# Fitting a minibinder to a greasy, acidic helix

How do you grip a helix that is both oily and charged? The target here, acyl-CoA carboxylase subunit epsilon from Micromonosporaceae, presents a long run of hydrophobic side chains interspersed with glutamate and aspartate. Covering the former is usually favorable, while taking water away from the latter is costly.

The target sequence: MGTTSPTKGSGFLSDEADPTPNELVAIEREMPLIEAEVALVDAEIRMLTAEGGPSALDWRRLRRAEARVLREAAALASRPSTFPRRSAA

The starting minibinder, 94 residues long: SKERRRERVKKVAARAAGSMLELIVYYYPEADYGRRARELLKKYDPEDEEKVEEAREIVEEAIREAKKAGPEGLLARYIRIYERNMRILRKLSQ

Predicted starting complex, target first:
């Protein structure tokens, strides 16, 4: 079934248009975690490349970045049970 | 609000590319793209879109070359994280 769309009818068209409300919500919910992961990678690479080995400040930055990733991952996974589901008014 | 989201995305993408340049210099200091990464890092400005684009080009080239050798360990992990995050950020920048 579905022989009526021989041309591109999926995926790529959404990149040329504004995101749907659901796409926007999903992507924006991931943004804080992506920011935290980028910061963690940056801290890890600094640990790897530090001349003379990592400093105390480097270790503190790494620990903060790890904690931030855990916090943002937990926030993304959790759902408040008190929020309205369909009627927010 | 779209403009603020796009600026946020640009900042995160620029930081990610800069981190990858440092990783490339660490793993491939003698490769052509490693030397170019080192030179770009001396003048890297995450606010300069031309430098950020140059960084992405160098990083993508280095990733293609690394994949020919079958990367393992930390390098393979950082490549996967980078490629996933950049794919998502590209959708947000459209």
């Amino acid at each position: 079934m579905g022989t009526t769309s021989p041309t591109k009818g999926s995926g790529f068209l959404s990149d040329e248009a504004d995101p749907t409300p659901n796409e926007l919500v999903a992507i924006e919910r991931e943004m804080p975690l992506i920011e935290a992961e980028v910061a963690l990678v940056d801290a890890e690479i600094r640990m790897l490349t530090a001349e003379g080995g990592p400093s105390a400040l480097d270790w503190r930055r790494l620990r903060r970045a790890e904690a931030r990733v855990l916090r943002e991952a937990a926030a993304l996974a959790s759902r408040p049970s008190t929020f309205p589901r369909r009627s927010a008014a | 609000s779209k403009e603020r989201r796009r600026e946020r995305v640009k900042k995160v993408a620029a930081r990610a590319a800069g981190s990858m340049l440092e990783l490339i210099v660490y793993y491939y200091p003698e490769a052509d793209y490693g030397r170019r990464a080192r030179e770009l890092l001396k003048k890297y400005d995450p606010e300069d879109e031309e430098k950020v684009e140059e960084a992405r080009e160098i990083v993508e080239e280095a990733i293609r070359e690394a994949k020919k050798a079958g990367p393992e360990g930390l390098l393979a992990r950082y490549i996967r994280i980078y490629e996933r995050n950049m794919r998502i950020l590209r959708k947000l920048s459209q």

The binder meets this site with its helices 1 and 4. Each candidate is made from the best design so far and compared with it. All structures and effects on binding come from a predictive model, so they are plausible estimates rather than measurements.

## Candidate 1: p.Lys2His/p.Leu89Met

Binder Lys2, in helix 1, has no consistent partner, while Leu89, in helix 4, rests against target Met31 and Ile34. What do histidine and methionine do in their places?

Result: The modelled interface deteriorates. Neither new residue holds a contact, and binder Ile88 loses target Ile34. Losing the leucine's fit may be responsible, but the substitutions are not separated.

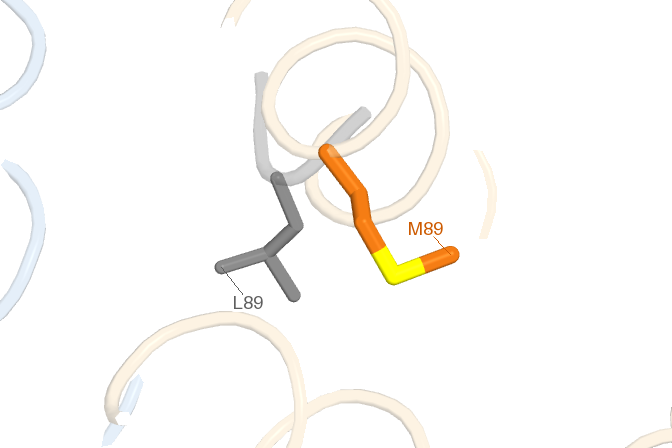
The p.Leu89Met site, old binder overlaid on the new pose, with the old side chain gray, the new one orange and no target residue (blue in other close-ups) near enough to draw. In every panel, a dashed line is a polar contact in that particular model; a bond that most other predictions lack is treated as absent in the text.

## Candidate 2: p.Arg5Leu

In helix 1, binder Arg5 touches target Leu24 and forms a salt bridge with Glu28. What happens with an uncharged leucine?

Result: The modelled interface improves, and this becomes the best design so far. Leu5 lies against target Ile27 and Glu28, while binder Lys2 and Val9 pick up target Leu24 and Met31, respectively. Hydrophobic contact here seems worth more than the salt bridge.

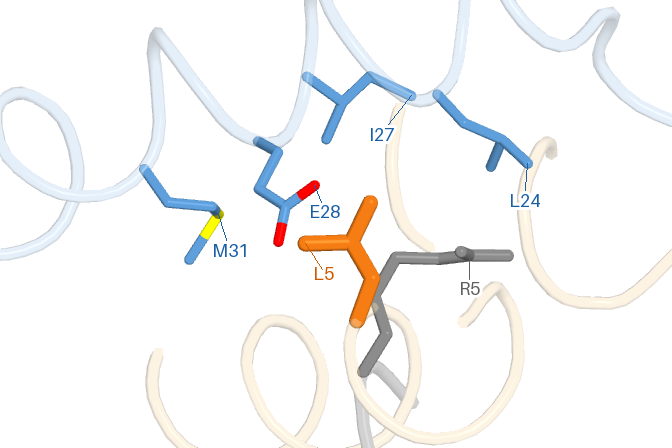
The p.Arg5Leu substitution beside target Leu24, Ile27, Glu28 and Met31.

## Candidate 3: p.Leu5Glu

Binder Leu5 now contacts target Ile27 and Glu28. How does glutamate compare?

Result: It underperforms in silico. Glu5 exchanges target Ile27 for Leu24 and brings its negative charge close to target Glu28, which probably repels it.

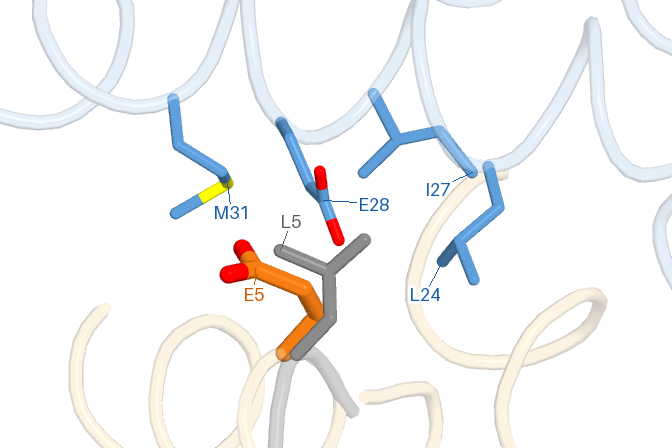
Target Leu24, Ile27, Glu28 and Met31 around p.Leu5Glu.

## Candidate 4: p.Leu5Arg/p.Lys91Val

Binder Leu5 meets target Ile27 and Glu28. In helix 4, Lys91 touches target Pro19 and pairs with Glu23. What if they become arginine and valine?

Result: The candidate is far less likely to bind, by the model. Arg5 regains its bridge to target Glu28 but gives up Ile27. Val91 contacts target Pro19 and Ile27, with no charge to offer Glu23. Undoing candidate 2 presumably explains part of the drop, and the lost lysine bridge may add to it.

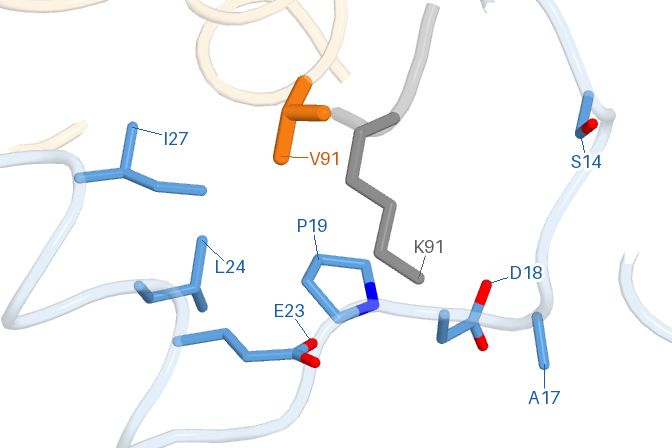
The p.Lys91Val substitution with target Ser14, Ala17, Asp18, Pro19, Glu23, Leu24 and Ile27.

## Candidate 5: p.Lys2Arg

Binder Lys2 now forms a salt bridge with Asp18, in a target loop, and touches target Pro19 and Leu24. Does the kind of positive side chain matter?

Result: The modelled interface holds level, and lysine stays. Arg2 keeps the bridge and the contact with target Pro19, so either cation appears adequate.

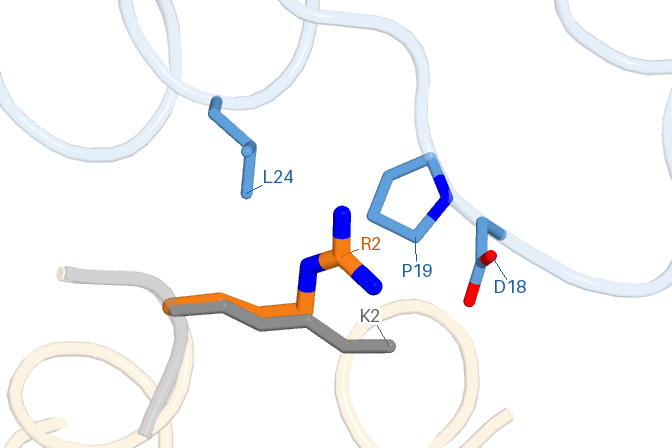
Target Asp18, Pro19 and Leu24 near p.Lys2Arg.

## Candidate 6: p.Glu22Trp/p.Arg77His

Binder Glu22, in helix 1, leans on target Ile45, and Arg77, in helix 4, pairs with target Glu44. How do tryptophan and histidine fare?

Result: The modelled interface deteriorates sharply. The binder shifts, with Trp22 still on target Ile45 and His77 only grazing target Val41. Added bulk, the lost salt bridge or both could be to blame.

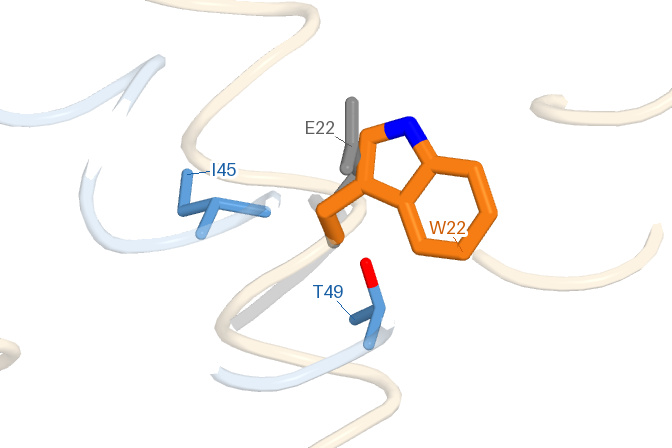
The p.Glu22Trp substitution beside target Ile45 and Thr49.

## Candidate 7: p.Leu5Trp

What does a much larger hydrophobic side chain do where binder Leu5 meets target Ile27 and Glu28?

Result: It underperforms badly in silico. Trp5 contacts target Glu28 and Met31 but not Ile27, and binder Lys2 loses target Leu24. The ring is probably too large to sit where leucine does.

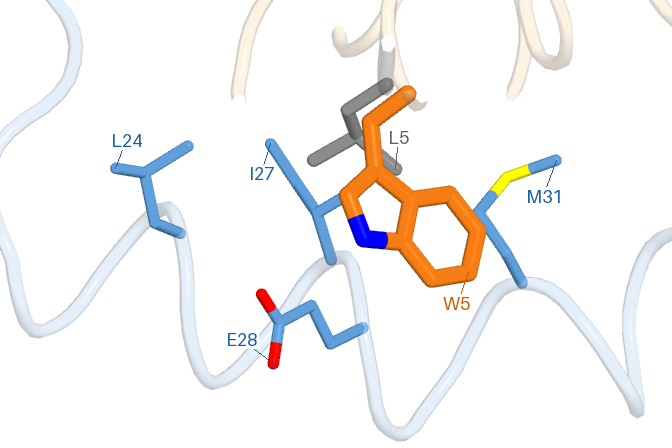
Target Leu24, Ile27, Glu28 and Met31 around p.Leu5Trp.

## Candidate 8: p.Leu23Met

Binder Leu23, in helix 1, sits against target Ile45. Does a more flexible methionine make a difference?

Result: The candidate is about as likely to bind, by the model, and leucine stays. Met23 only brushes target Ile45, suggesting some tolerance at this position.

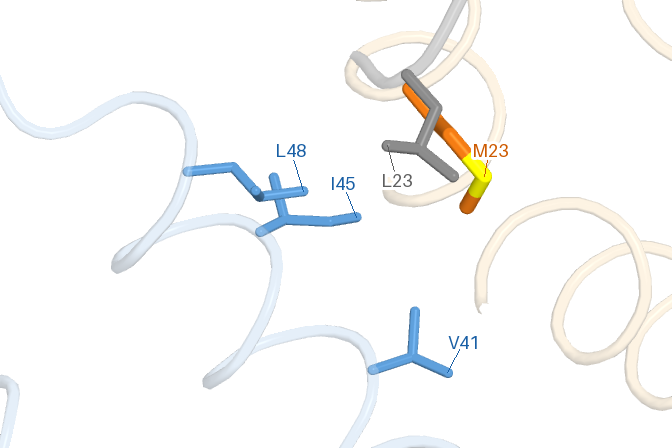
The p.Leu23Met substitution with target Val41, Ile45 and Leu48.

## Candidate 9: p.Arg8Asn

In helix 1, binder Arg8 lies along target Met31 and forms a salt bridge with Glu35. What about a short, neutral asparagine?

Result: By the model, binding becomes less likely. Asn8 makes a hydrogen bond to target Glu35 but no longer covers Met31. Arginine's length and charge probably both count.

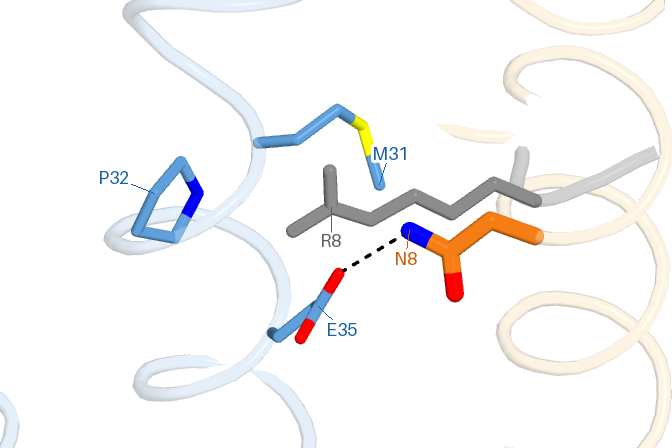
Target Met31, Pro32 and Glu35 near p.Arg8Asn.

## Candidate 10: p.Tyr26Glu/p.Tyr27Phe

Late in helix 1, binder Tyr26 covers target Leu48, while binder Tyr27 has no regular partner. What follows when they become glutamate and phenylalanine?

Result: The modelled interface deteriorates greatly. Glu26 hardly reaches target Leu48 and Thr49, and Phe27 remains unengaged. A carboxylate is plausibly poor cover for leucine, though the second substitution may contribute.

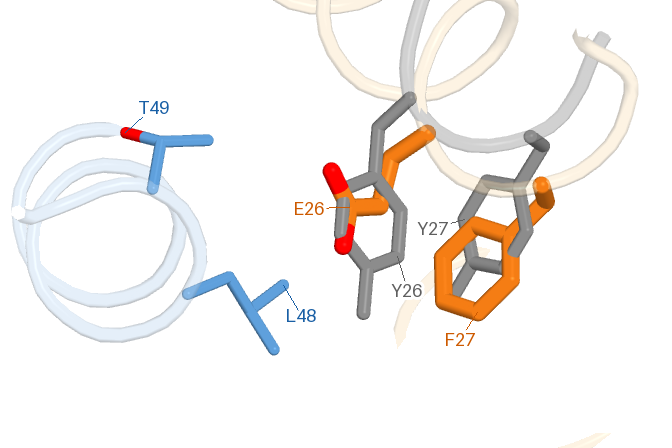
The p.Tyr26Glu/p.Tyr27Phe pair beside target Leu48 and Thr49.

## Candidate 11: p.Arg77Lys/p.Arg84Tyr

In helix 4, binder Arg77 pairs with target Glu44, and Arg84 with target Glu30 and Glu37. How do lysine and tyrosine compare?

Result: In silico it is roughly a tie, and both arginines stay. Lys77 preserves its bridge, while Tyr84 makes a hydrogen bond to target Glu30 and touches Ile34. These contacts may offset the lost charge pairs.

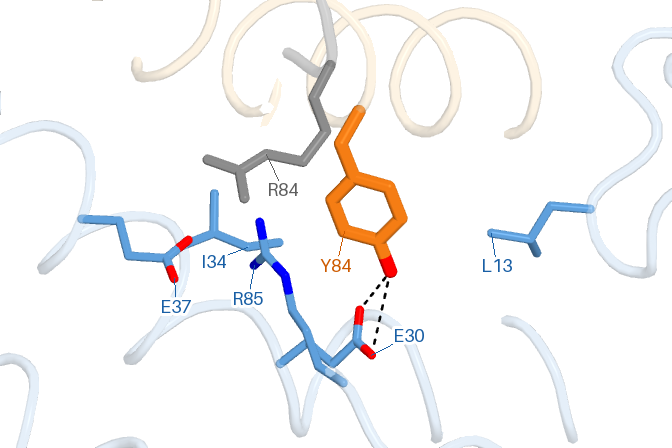
The p.Arg84Tyr substitution with target Leu13, Glu30, Ile34, Glu37 and Arg85.

## Candidate 12: p.Val12Trp

Midway along helix 1, binder Val12 contacts target Glu35 and Val38. What does tryptophan do here?

Result: The model finds it much less likely to bind. Trp12 has the same partners, but binder Ala16 loses target Val38. The ring may wedge the helices apart.

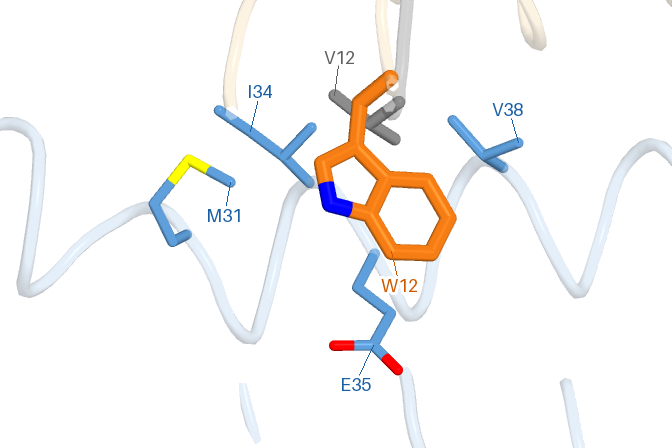
Target Met31, Ile34, Glu35 and Val38 around p.Val12Trp.

## Candidate 13: p.Lys2Leu/p.Gln94Met

Binder Lys2 pairs with target Asp18 and touches Pro19 and Leu24, while the binder's terminal Gln94 meets target Ala17. What if both turn hydrophobic?

Result: Performance in silico is essentially unchanged, and neither substitution is kept. Leu2 contacts target Asp18 and Pro19, and Met94 skims that same aspartate. The lysine's bridge seems dispensable, perhaps because water competes for it.

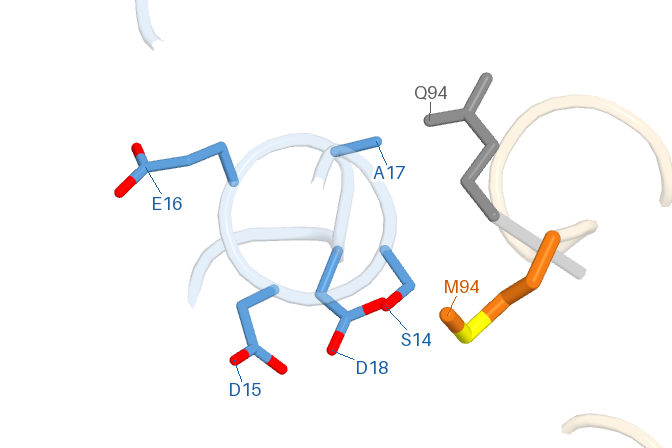
The p.Gln94Met substitution near target Ser14, Asp15, Glu16, Ala17 and Asp18.

## Candidate 14: p.Arg8Ile/p.Tyr26Glu

Binder Arg8 engages target Met31 and Glu35, and Tyr26 covers target Leu48. How do isoleucine and glutamate serve instead?

Result: The pair underperforms in silico. Ile8 scarcely reaches the arginine's partners, and binder Val12 and Ala16 lose target Val38, although Glu26 contacts target Leu48 and Thr49. The missing bridge and the missing ring could each matter. The contacts do not clearly explain why candidate 10 falls further.

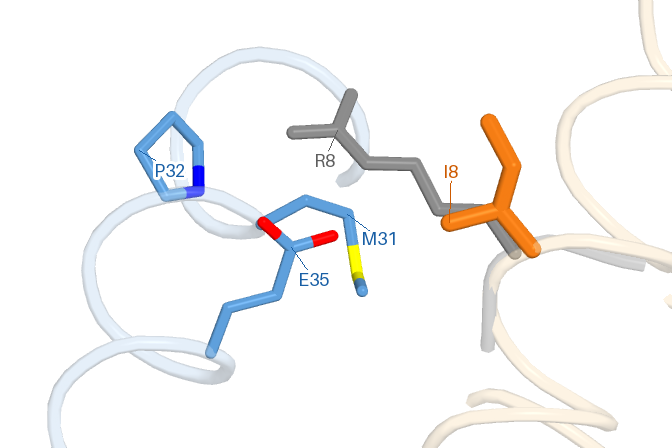
Target Met31, Pro32 and Glu35 beside p.Arg8Ile.

## Candidate 15: p.Ser19Leu

Binder Ser19, in helix 1, makes a hydrogen bond to target Asp42. What comes of exchanging it for leucine?

Result: The candidate outperforms in silico and becomes the best design so far. Leu19 spans target Val41, Asp42 and Ile45, and binder Glu22 gains a salt bridge with target Arg46. Covering hydrophobic surface probably more than repays the lost hydrogen bond.

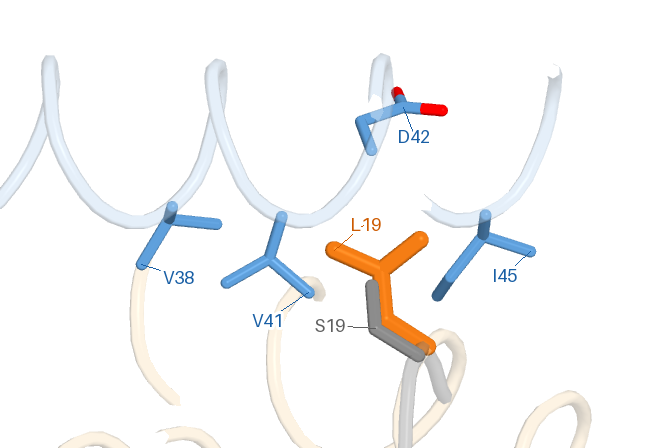
The p.Ser19Leu substitution with target Val38, Val41, Asp42 and Ile45.

## Candidate 16: p.Tyr78Ala/p.Asn85Val

In helix 4, binder Tyr78 touches target Val41 and makes a hydrogen bond to Glu44, while Asn85 grazes target Ile34 and Val38. What do alanine and valine change?

Result: The modelled interface improves, and both substitutions carry forward. Ala78 keeps target Val41, and Val85 only brushes target Ile34. Binder Tyr27 now reaches target Leu48, and binder Leu74 reaches target Val41. Removing the ring may let the helices settle, or valine may better suit nonpolar surroundings, but neither substitution is tested alone.

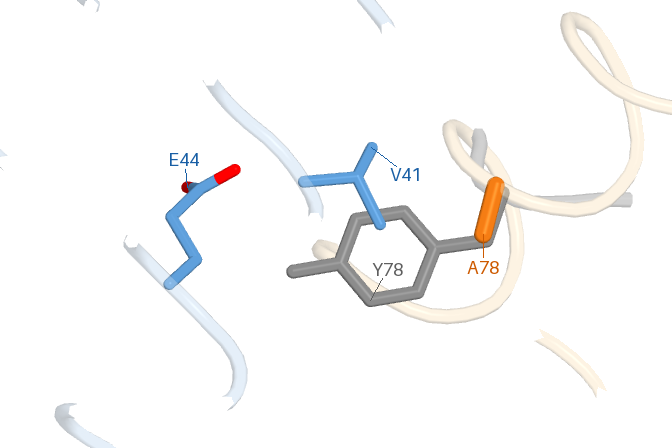
Target Val41 and Glu44 beside p.Tyr78Ala.

## Candidate 17: p.Gln94Asn

Binder Gln94 now makes only glancing contact with target Asp15 through Asp18. Does shortening it by one carbon matter?

Result: The modelled interface is about as good as before, so glutamine stays. Asn94 makes a hydrogen bond to target Asp18, which probably adds little at a flexible chain end.

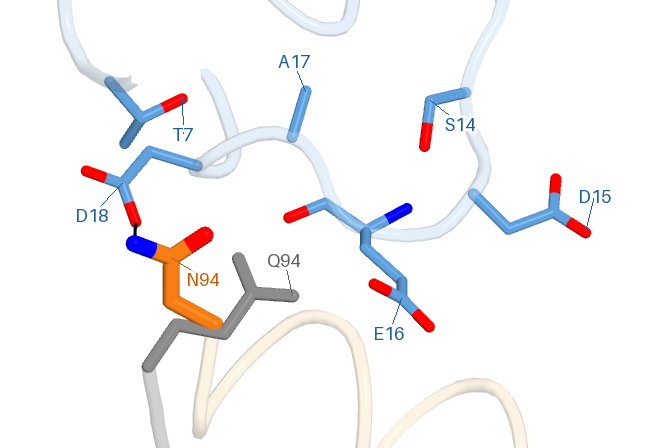
The p.Gln94Asn substitution near target Thr7 and Ser14 through Asp18.

## The best design: p.Arg5Leu/p.Ser19Leu/p.Tyr78Ala/p.Asn85Val

Candidate 16 is the best overall. By the model, it is far more likely to bind than the starting design, and its interface is predicted with confidence.

Its sequence: SKERLRERVKKVAARAAGLMLELIVYYYPEADYGRRARELLKKYDPEDEEKVEEAREIVEEAIREAKKAGPEGLLARAIRIYERVMRILRKLSQ

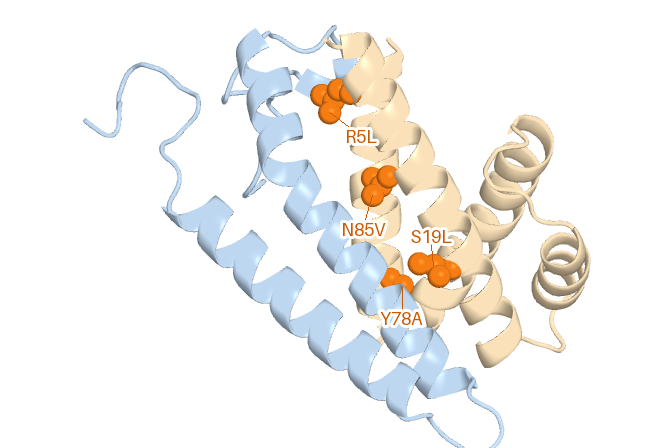
The whole complex, with the target pale blue, the binder pale orange and side chains that differ from the start as orange spheres.

## What this target wants

The predictions favor a hydrophobic strip of well-sized side chains. On binder helix 1, that means leucine at position 5 against target Ile27, valines at 9 and 12 against target Met31, and leucine at 19 across target Val41 and Ile45. Binder Tyr26 and Tyr27 cover target Leu48. On helix 4, the model prefers Ala78 and Val85 as a pair, while Ile88 and Leu92 meet target Ile27.

Alongside the strip, the favored design keeps long, positive side chains. Binder Arg8, paired with target Glu35, has the clearest support, while binder Arg15, Arg77 and Arg84 pair with target Asp42, Glu44 and Glu30, respectively. Binder positions 2, 23, 84 and 94 appear tolerant of the alternatives tried.

The predictions argue against tryptophan at binder positions 5 and 12, either charge at 5, and a short, neutral residue at 8. Glutamate at 26, tryptophan at 22, histidine at 77, methionine at 89 and valine at 91 also deserve caution, although each is tested only alongside another substitution.